The starting design was a 124-residue nanobody that sat against a gamma carbonic anhydrase family protein from Aquirhabdus, with its binding loops spread over a helix and the neighbouring strands and loops. All structures and binding outcomes described here were predicted by computation, and none was measured in an experiment.

Target sequence: MLYCFEEYCPTTTVDSAETAWEGWVADSAAVIGQVRLGQSVSVWFGAVIRGDNALIEIGDFSNIQENSVLHTDAGITLSIGQYVTVGHQVTLHGCQIGDNSLIGINAVILNHAVIGKNCIIGANALIPERMVIPDNSIVMGSPGKIVKPASEAVEAMIRMSALHYAEHCKRFKTGLRIHTFE

Starting nanobody: QVQLQESGGGLVQAGGSLKLSCTASGLTIEYWLMGWFRQIARKKREFVASIEALSGKTNYLDSVKGRFIISRDDAKNTLYLQMNSLKPEDTAVYYCAAAFLSSRPRRASEYHYWGQGTQVTVSS

The two are predicted to dock like this:
């Protein structure tokens, strides 16, 4: 569901009458207030994106998977680049995530943390406030530590993930229907 | 184009061993959740074992734990399943599968790419 909060409603970056927004937001997801959705962004079941304090922006072809929570504080823009995969049950709070990065399941990324381009944040990782992860990094653990550089194979895997979800959500947009047991 | 190709299946007597292989192309298995599933005719695919990307953490179906060993060789881009102490109930088609990072390695619906399968038959 898309919700306006006071004067703020979620928007898309597609502002041409000739180009439709091709993204999707699941009915059980909540996208609230000051949120900017890029082209072909998908927001999956139970995810919450609450833009009540400051802007939350999500770049093209990015996906926010099931039960993930995106929130921020006044004066702190939460920004997600293009081709980003945010795995299940991720908590993002007031951070910046570079293009073509993957945030592993149940990871937590806190205020003012900066994740570079082409990074993997491992499952269950904690990225503390203000931690800066350079481009092309693989991070694991709580607290997060850089364990190795990301190769071209990592970059390719993350791109495949982003493109997969951008295409896959079209099947949910048209093929999902309510079922009841008699 | 992603391709997963299983091999190493066959006929074996109960108590015997087999080693299945899955060679991958179009992806680098170190960076994927890799799994083995099995299917008896007209039943849902059953989880057997998984190995997580990067960490290499393994998970097993309870009934195969201690008998089956999942492993990978990143240099050969090949996934393995060593099956020991085989029982007739292990008879199935075994599938190699790959997923992006996932919270539910035991669920077949979480896996995006599949091999064609290899038959394992355990005679009593």
């Amino acid at each position: 569901m898309l919700y306006c909060f006071e004067e703020y409603c979620p928007t898309t970056t597609v502002d041409s009458a000739e180009t439709a927004w091709e993204g999707w937001v699941a009915d059980s997801a909540a996208v609230i207030g000051q949120v900017r959705l890029g082209q072909s962004v998908s927001v999956w079941f139970g995810a919450v994106i609450r833009g009540d304090n400051a802007l939350i922006e999500i770049g093209d072809f990015s996906n926010i998977q099931e039960n993930s929570v995106l929130h921020t504080d006044a004066g702190i823009t939460l920004s997600i680049g293009q081709y980003v995969t945010v795995g299940h049950q991720v908590t993002l709070h007031g951070c910046q995530i570079g293009d073509n990065s993957l945030i592993g399941i149940n990871a937590v990324i806190l205020n003012h943390a900066v994740i570079g381009k082409n990074c993997i944040i491992g499952a269950n990782a904690l990225i503390p406030e203000r931690m800066v992860i350079p481009d092309n990094s693989i991070v694991m653990g709580s607290p997060g530590k850089i364990v190795k550089p990301a190769s071209e194979a990592v970059e390719a895997m993350i791109r495949m993930s982003a493109l997969h979800y951008a295409e896959h959500c079209k099947r949910f947009k048209t093929g999902l229907r309510i079922h009841t047991f008699e | 184009q992603v391709q997963l190709q299983e091999s190493g299946g066959g006929l074996v007597q109960a108590g015997g061993s087999l080693k299945l292989s899955c060679t991958a192309s179009g992806l680098t298995i170190e960076y994927w959740l890799m799994g083995w599933f099995r299917q008896i005719a007209r039943k849902k695919r059953e989880f057997v074992a998984s190995i997580e990307a990067l960490s290499g953490k393994t998970n097993y179906l309870d009934s195969v734990k201690g008998r089956f060993i999942i492993s990978r060789d990143d240099a050969k881009n090949t996934l393995y399943l060593q099956m020991n102490s085989l029982k007739p109930e292990d008879t199935a088609v075994y599938y190699c599968a790959a997923a992006f990072l996932s919270s539910r390695p035991r669920r077949a619906s979480e896996y995006h790419y599949w091999g064609q399968g290899t038959q394992v038959t355990v005679s009593s």

Residues are numbered sequentially along each chain, not by an antibody scheme. From CDR1, Glu30 formed a salt bridge with target Lys148, Tyr31 lay against Ala153 and Val154 of the target helix, and Trp32 covered Met157 and Met160 further along it. Leu54 of CDR2 rested on target Ile120 and Ile138. From CDR3, Phe100 lay across Met157, Met160, Ser161 and His164 of the helix, His112 packed against that histidine and hydrogen-bonded to it, and Tyr113 leaned on Met160. Away from the helix, binder Leu101 met target Leu102, and binder Ser103 met target His88 and Ile105. Each trial was built on the best design so far, the parent sequence, and compared with it.

The first trial, S103E/Y113R, gave an interface predicted to be about as stable as before. Glu103 kept the serine's contact with target His88 but not with Ile105, and Arg113 found no lasting partner where the tyrosine had touched target Met160. The contacts do not explain why these losses cost so little. The starting design remained the parent sequence.

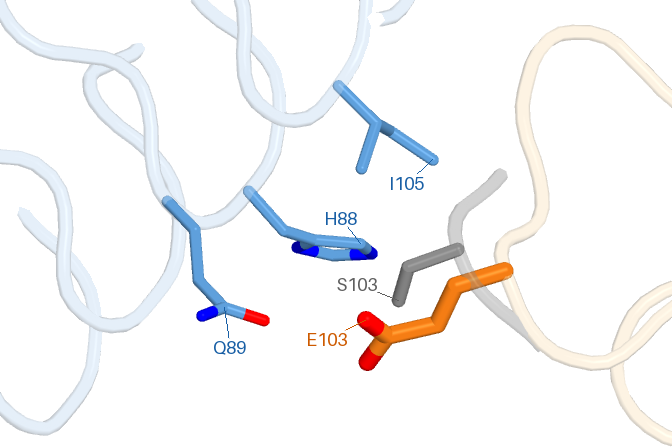
S103E beside target His88, Gln89 and Ile105, with the old side chain in gray, the new one in orange and target residues in blue. Throughout, dashed lines are the polar contacts of just the one model drawn; only those that persist from model to model count as bonds in the text.

Following F100L/S102N in the second trial, the binder was expected to bind less tightly. Phe100 had spanned the target helix from Met157 to His164, whereas Ser102 had only grazed target His88 and Ile105. The variant could not be placed reliably, so it had no new contacts to read, and it was dropped. Loss of the ring is the likelier cause, though the two substitutions were not separated.

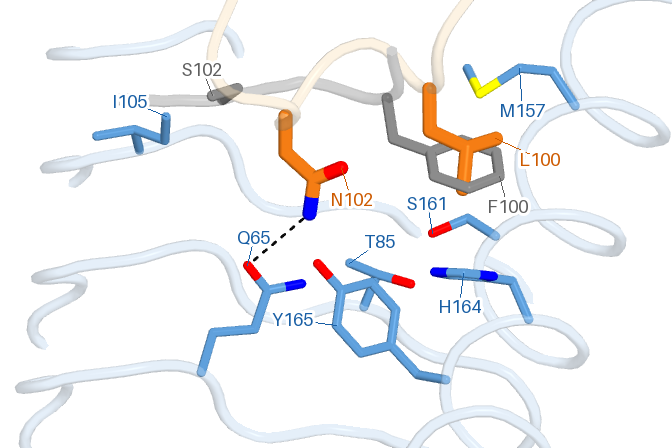
F100L/S102N with target Ile105, Met157, Ser161 and His164.

Introducing F100N/L101W in the third trial lowered predicted binding. It put a small polar amide where the phenyl ring had covered the target's methionines, and a bulky indole where Leu101 had met target Leu102. Either could have disturbed the fit, but again there was no trustworthy pose to inspect, and the parent sequence stood.

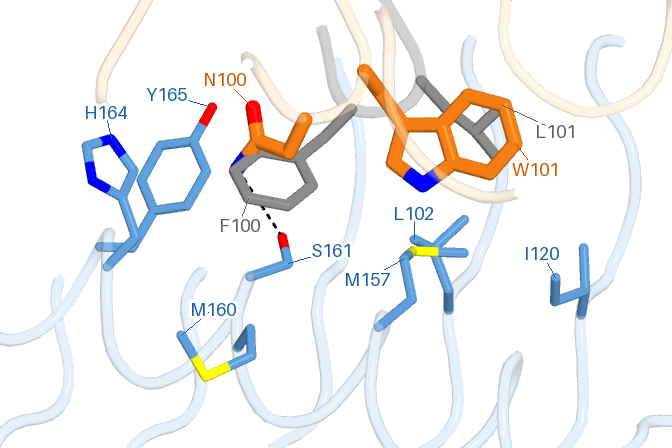
F100N/L101W among target Leu102, Ile120, Met157, Met160 and His164.

Carrying S102D, the binder of the fourth trial was predicted to bind better than the parent sequence. Where the serine had only brushed target His88 and Ile105, the aspartate settled against Ile105. No salt bridge appeared, so the gain may have come from a somewhat longer side chain reaching the surface more than from its charge. Asp102 was carried forward.

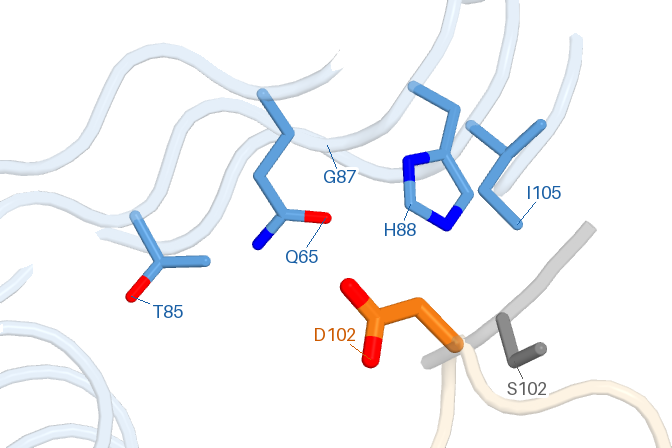
S102D near target Gln65, Thr85, Gly87, His88 and Ile105.

After F100L/Y113E, the fifth trial, the modelled interface was far less stable. In the parent sequence, Phe100 lay on target Met160, Ser161 and His164, and Tyr113 also touched Met160. The variant had no dependable placement and was discarded. Removing both rings from around that methionine, and offering a carboxylate in place of one, plausibly left a hydrophobic patch poorly covered.

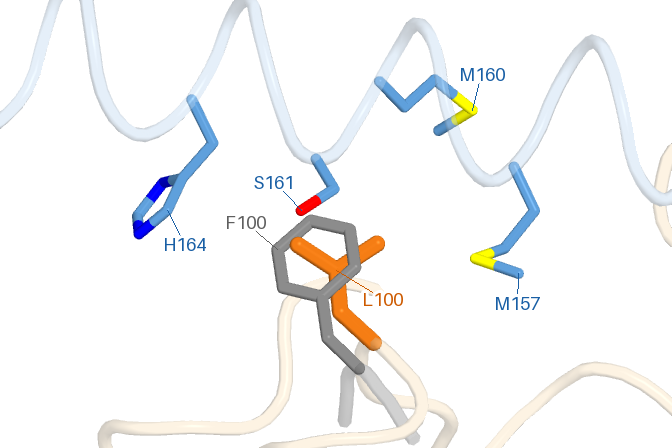
F100L against target Met157, Met160, Ser161 and His164.

With Y31V/H112V in the sixth trial, the binder was expected to hold the target more tightly. Val31 kept the tyrosine's contacts with target Ala153 and Val154 and added Met157, and binder Phe100 regained its own contact with Met157. Val112 only skimmed target His164, against which the histidine had packed. A compact branched side chain at 31 may have let the helix sit closer, although neither valine was tested alone. Both entered the parent sequence.

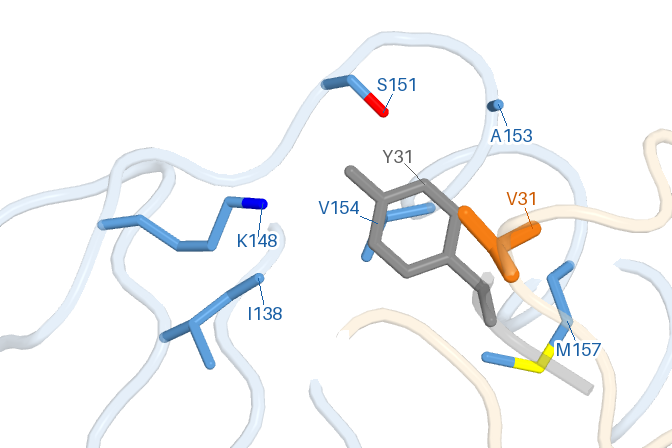
Y31V beside target Ala153, Val154 and Met157.

The seventh trial introduced L101R/Y113A, which reduced computed binding. Binder Leu101 by then lay on target Ile120 and Met157, and the arginine reached the same residues, while Ala113 lost the tyrosine's hold on target Met160. The cost could have come from placing a charge among nonpolar side chains, from the missing ring, or from both. Neither substitution was kept.

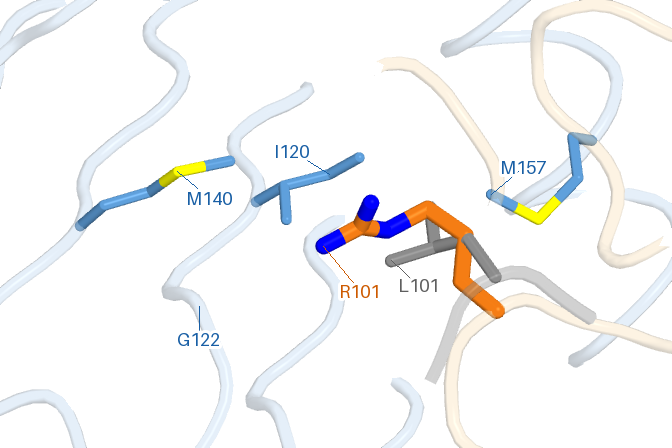
L101R with target Ile120, Gly122, Met140 and Met157.

Bearing F100Y/Y113F in the eighth trial, the binder was predicted to bind far worse than the parent sequence. Tyr100 retained all the phenylalanine's helix contacts and added a hydrogen bond to the backbone of target Met160, and Phe113 still rested on that methionine. The contacts do not account for so large a drop. Burying a hydroxyl at 100 may have been costly, or the one removed from 113 may have mattered, and the pair was set aside despite its extra hydrogen bond.

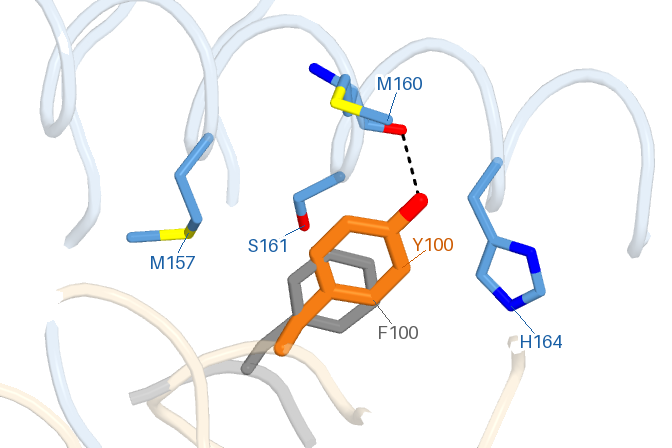
F100Y against target Met157, Met160, Ser161 and His164.

The interface after G26W/T28L, the ninth trial, was predicted to be much less stable. Gly26 had made only glancing contact with target Met160, and Thr28 had sat on target Ala153. With both enlarged, the binder found no convincing pose, and the parent sequence was retained. This stretch of CDR1 may have little room, or may depend on a backbone shape that glycine adopts easily.

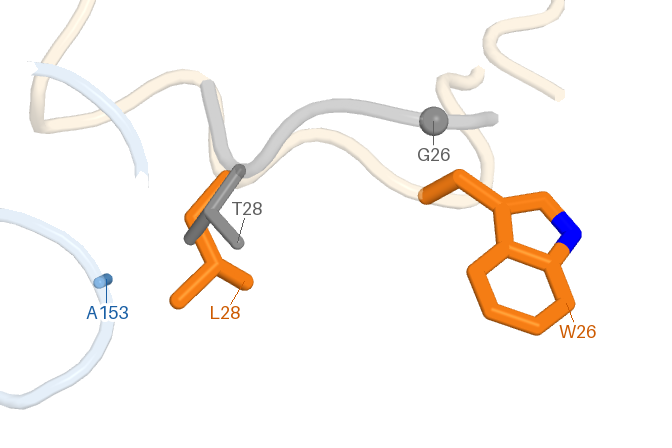
G26W/T28L near target Ala153.

Following G26Q/F100M in the tenth trial, the binder was expected to bind far less tightly. It could not be positioned with any certainty, so the fate of the glycine's light touch on target Met160 and the ring's broad helix contact was unknown. Methionine is hydrophobic, but it is flexible and lacks a flat face. Both positions had figured in earlier losses, so either might have been responsible, and the variant was dropped.

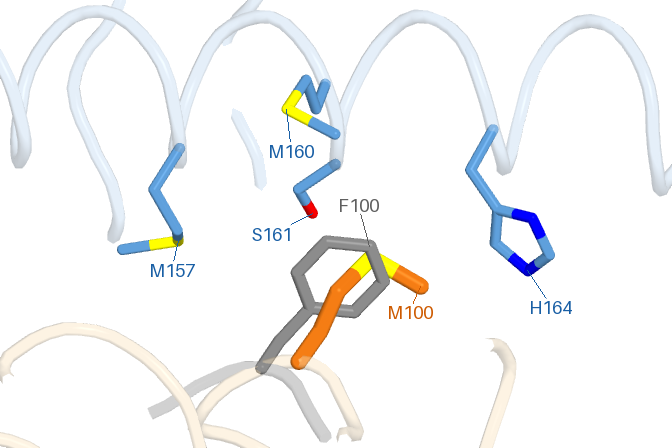
F100M with target Met157, Met160, Ser161 and His164.

Introducing D102A/R104Y in the eleventh trial raised predicted binding. Arg104 had had no stable partner, whereas Tyr104 lay against target His88 and Ile105 and hydrogen-bonded to Gln89. Binder Ala102 kept the aspartate's contact with target Leu102 but gave up Ile105, and binder Glu110 now packed against target His88 and formed a hydrogen bond with it. Tyrosine plausibly suited this mixed patch, offering a ring to the histidine and isoleucine as well as polarity, and the alanine may have made room. The two were carried forward together.

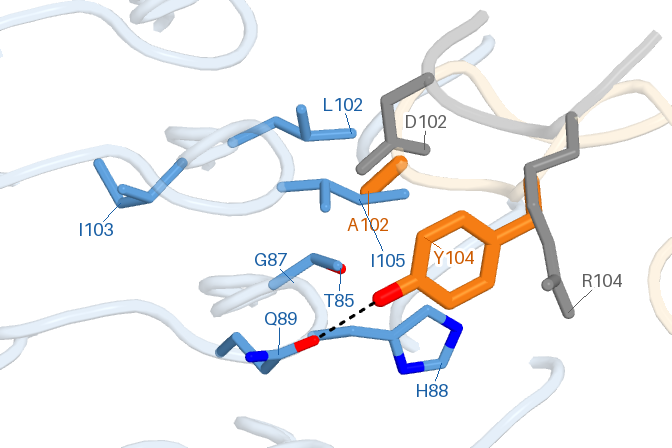
D102A/R104Y among target His88, Gln89, Leu102 and Ile105.

Carrying L101T/A102P, the binder of the twelfth trial was computed to bind worse than the parent sequence. Leu101 had been packed against target Leu102, Ile120 and Met157, but the shorter, more polar threonine scarcely reached Leu102 and Met157. Pro102 kept target Leu102 and added Gly104 and Ala123. Those additions may not have repaid the loss of the leucine, or the proline may have strained the loop. Neither was retained.

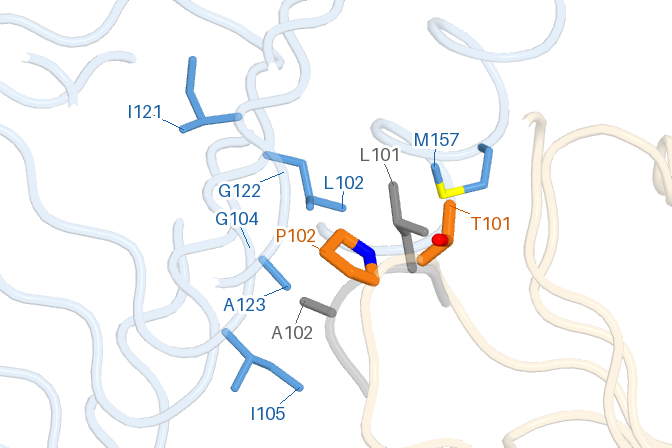
L101T/A102P beside target Leu102, Gly104, Ala123 and Met157.

After W32F/S103G, the thirteenth trial, the modelled interface was more stable. Phe32 covered target Met157 and Met160 as the tryptophan had, and Gly103, like the serine, only grazed target Ile105. The differences lay nearby: binder Leu101 exchanged target Ile120 for Ile105, and binder Ala102 came away from target Leu102. A smaller ring or a more flexible CDR3 may have let the loops resettle, but the contacts give no clear explanation. This became the parent sequence.

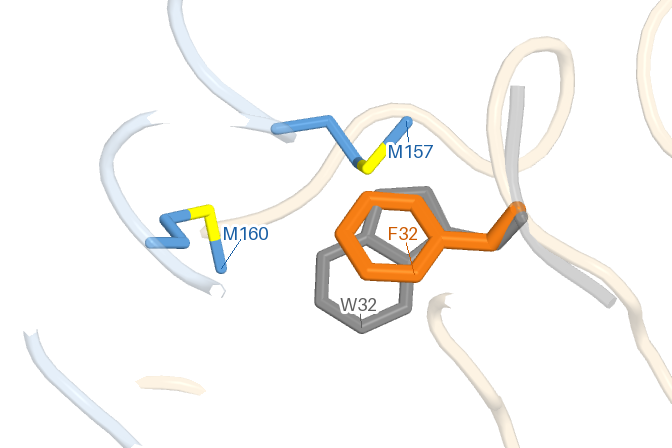
W32F against target Met157 and Met160.

With T28W/V31F in the fourteenth trial, the binder was expected to hold the target much less tightly. Trp28 still touched target Ala153, and Phe31 met Ala153, Val154 and Met157 just as the valine had, so the contacts alone did not explain the loss. The large rings reached no new partners and may have crowded this end of the helix, which would fit the earlier trials at both positions. Thr28 and Val31 stayed.

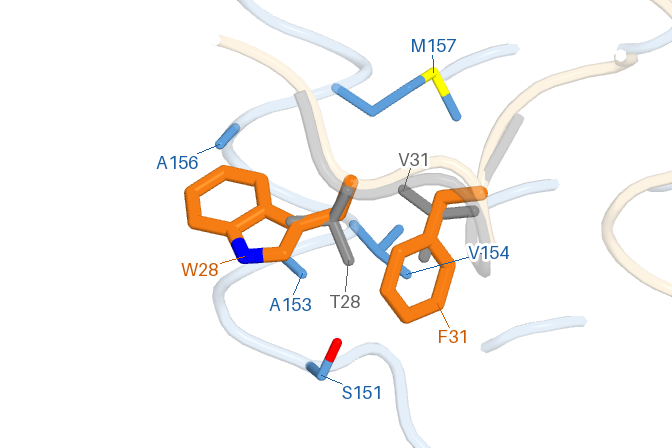
T28W/V31F along target Ser151, Ala153, Val154, Ala156 and Met157.

The fifteenth trial introduced Y113R alone, which lowered predicted binding. The tyrosine's packing on target Met160 gave way to a faint contact between the arginine and target His164, suggesting that a ring served the methionine better than a flexible, charged chain. The same substitution had been tolerated alongside S103E in the starting design, so its cost apparently depended on the rest of the binder. Tyr113 was kept.

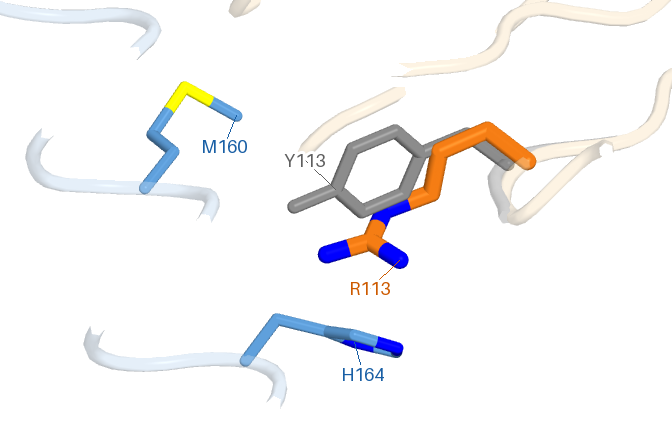
Y113R near target Met160 and His164.

Bearing only F100L, the binder of the sixteenth trial was predicted to bind far worse than the parent sequence. Leucine still touched target Met160, Ser161 and His164 but lost Met157. Binder Leu101 also lost target Ile105, and binder Glu110 no longer packed against target His88. This trial isolated position 100, and it suggested that the phenyl ring both covered the helix and held the rest of CDR3 in place. The parent sequence was unchanged.

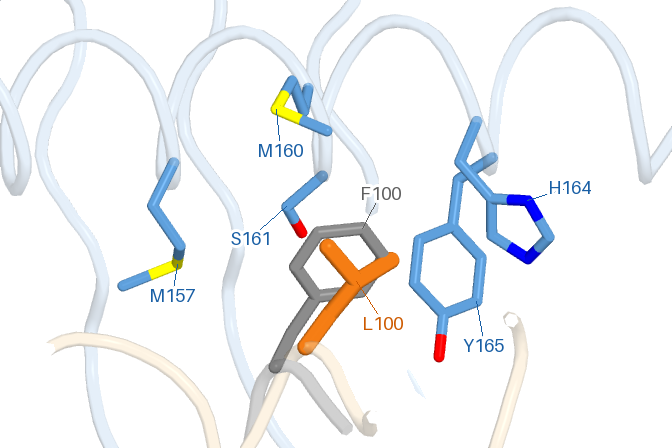
F100L with target Met157, Met160, Ser161, His164 and Tyr165.

The interface after F100S/Y104L, the seventeenth trial, was computed to be far less stable. The substitutions removed the ring lying on the target helix and the ring lying on target His88 and Ile105, and no reliable pose remained. Given the result with leucine at 100, serine there could have been enough, so little could be concluded about Leu104. The variant was discarded.

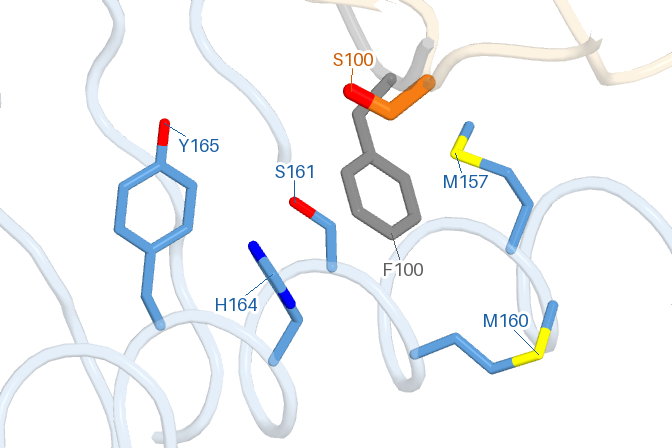
F100S beside target Met157, Met160, Ser161, His164 and Tyr165.

The best design overall came from the thirteenth trial. It carried Y31V/W32F/S102A/S103G/R104Y/H112V relative to the start, was predicted to bind far better, and had a confidently modelled interface.

Final nanobody: QVQLQESGGGLVQAGGSLKLSCTASGLTIEVFLMGWFRQIARKKREFVASIEALSGKTNYLDSVKGRFIISRDDAKNTLYLQMNSLKPEDTAVYYCAAAFLAGYPRRASEYVYWGQGTQVTVSS

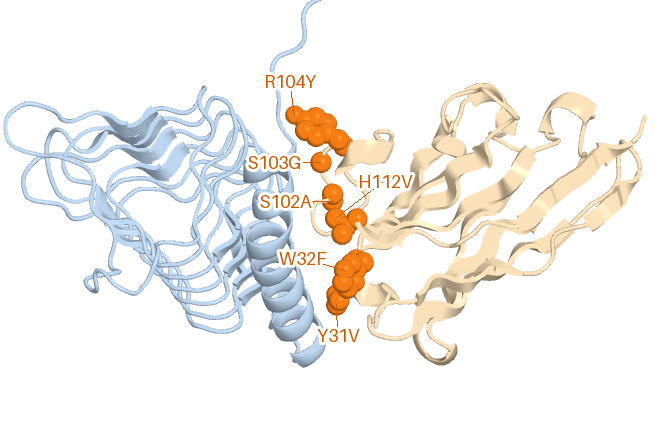
The whole final complex, with the target in pale blue, the binder in pale orange and the side chains that differ from the start as orange spheres.

The predictions favored a binder that covered the target helix from Ala153 to His164 with closely fitted, largely nonpolar side chains. Phenylalanine at binder position 100 was the clearest preference, since every variant that replaced it fared worse and leucine alone caused a large loss. Binder Phe32 and Tyr113 completed the aromatic cover of target Met157 and Met160. Compact side chains sat at either end, with binder Thr28 and Val31 at target Ala153 and binder Val112 at target His164.

Beside the helix, the favored design placed hydrophobic Leu101 on target Leu102 and Ile105, Leu54 on target Ile138, and aromatic Tyr104 on target His88 and Ile105, with small residues at binder positions 102 and 103. Binder Glu110 supplied a hydrogen bond to His88, whereas neither the starting salt bridge to target Lys148 nor the hydrogen bond to target Gln89 persisted. The predictions argued against replacing Phe100, even with a close relative, and against giving up the ring at 113. On the weaker evidence of paired substitutions, they also disfavored bulky residues at binder positions 26, 28 and 31, and a charged or short polar residue at 101.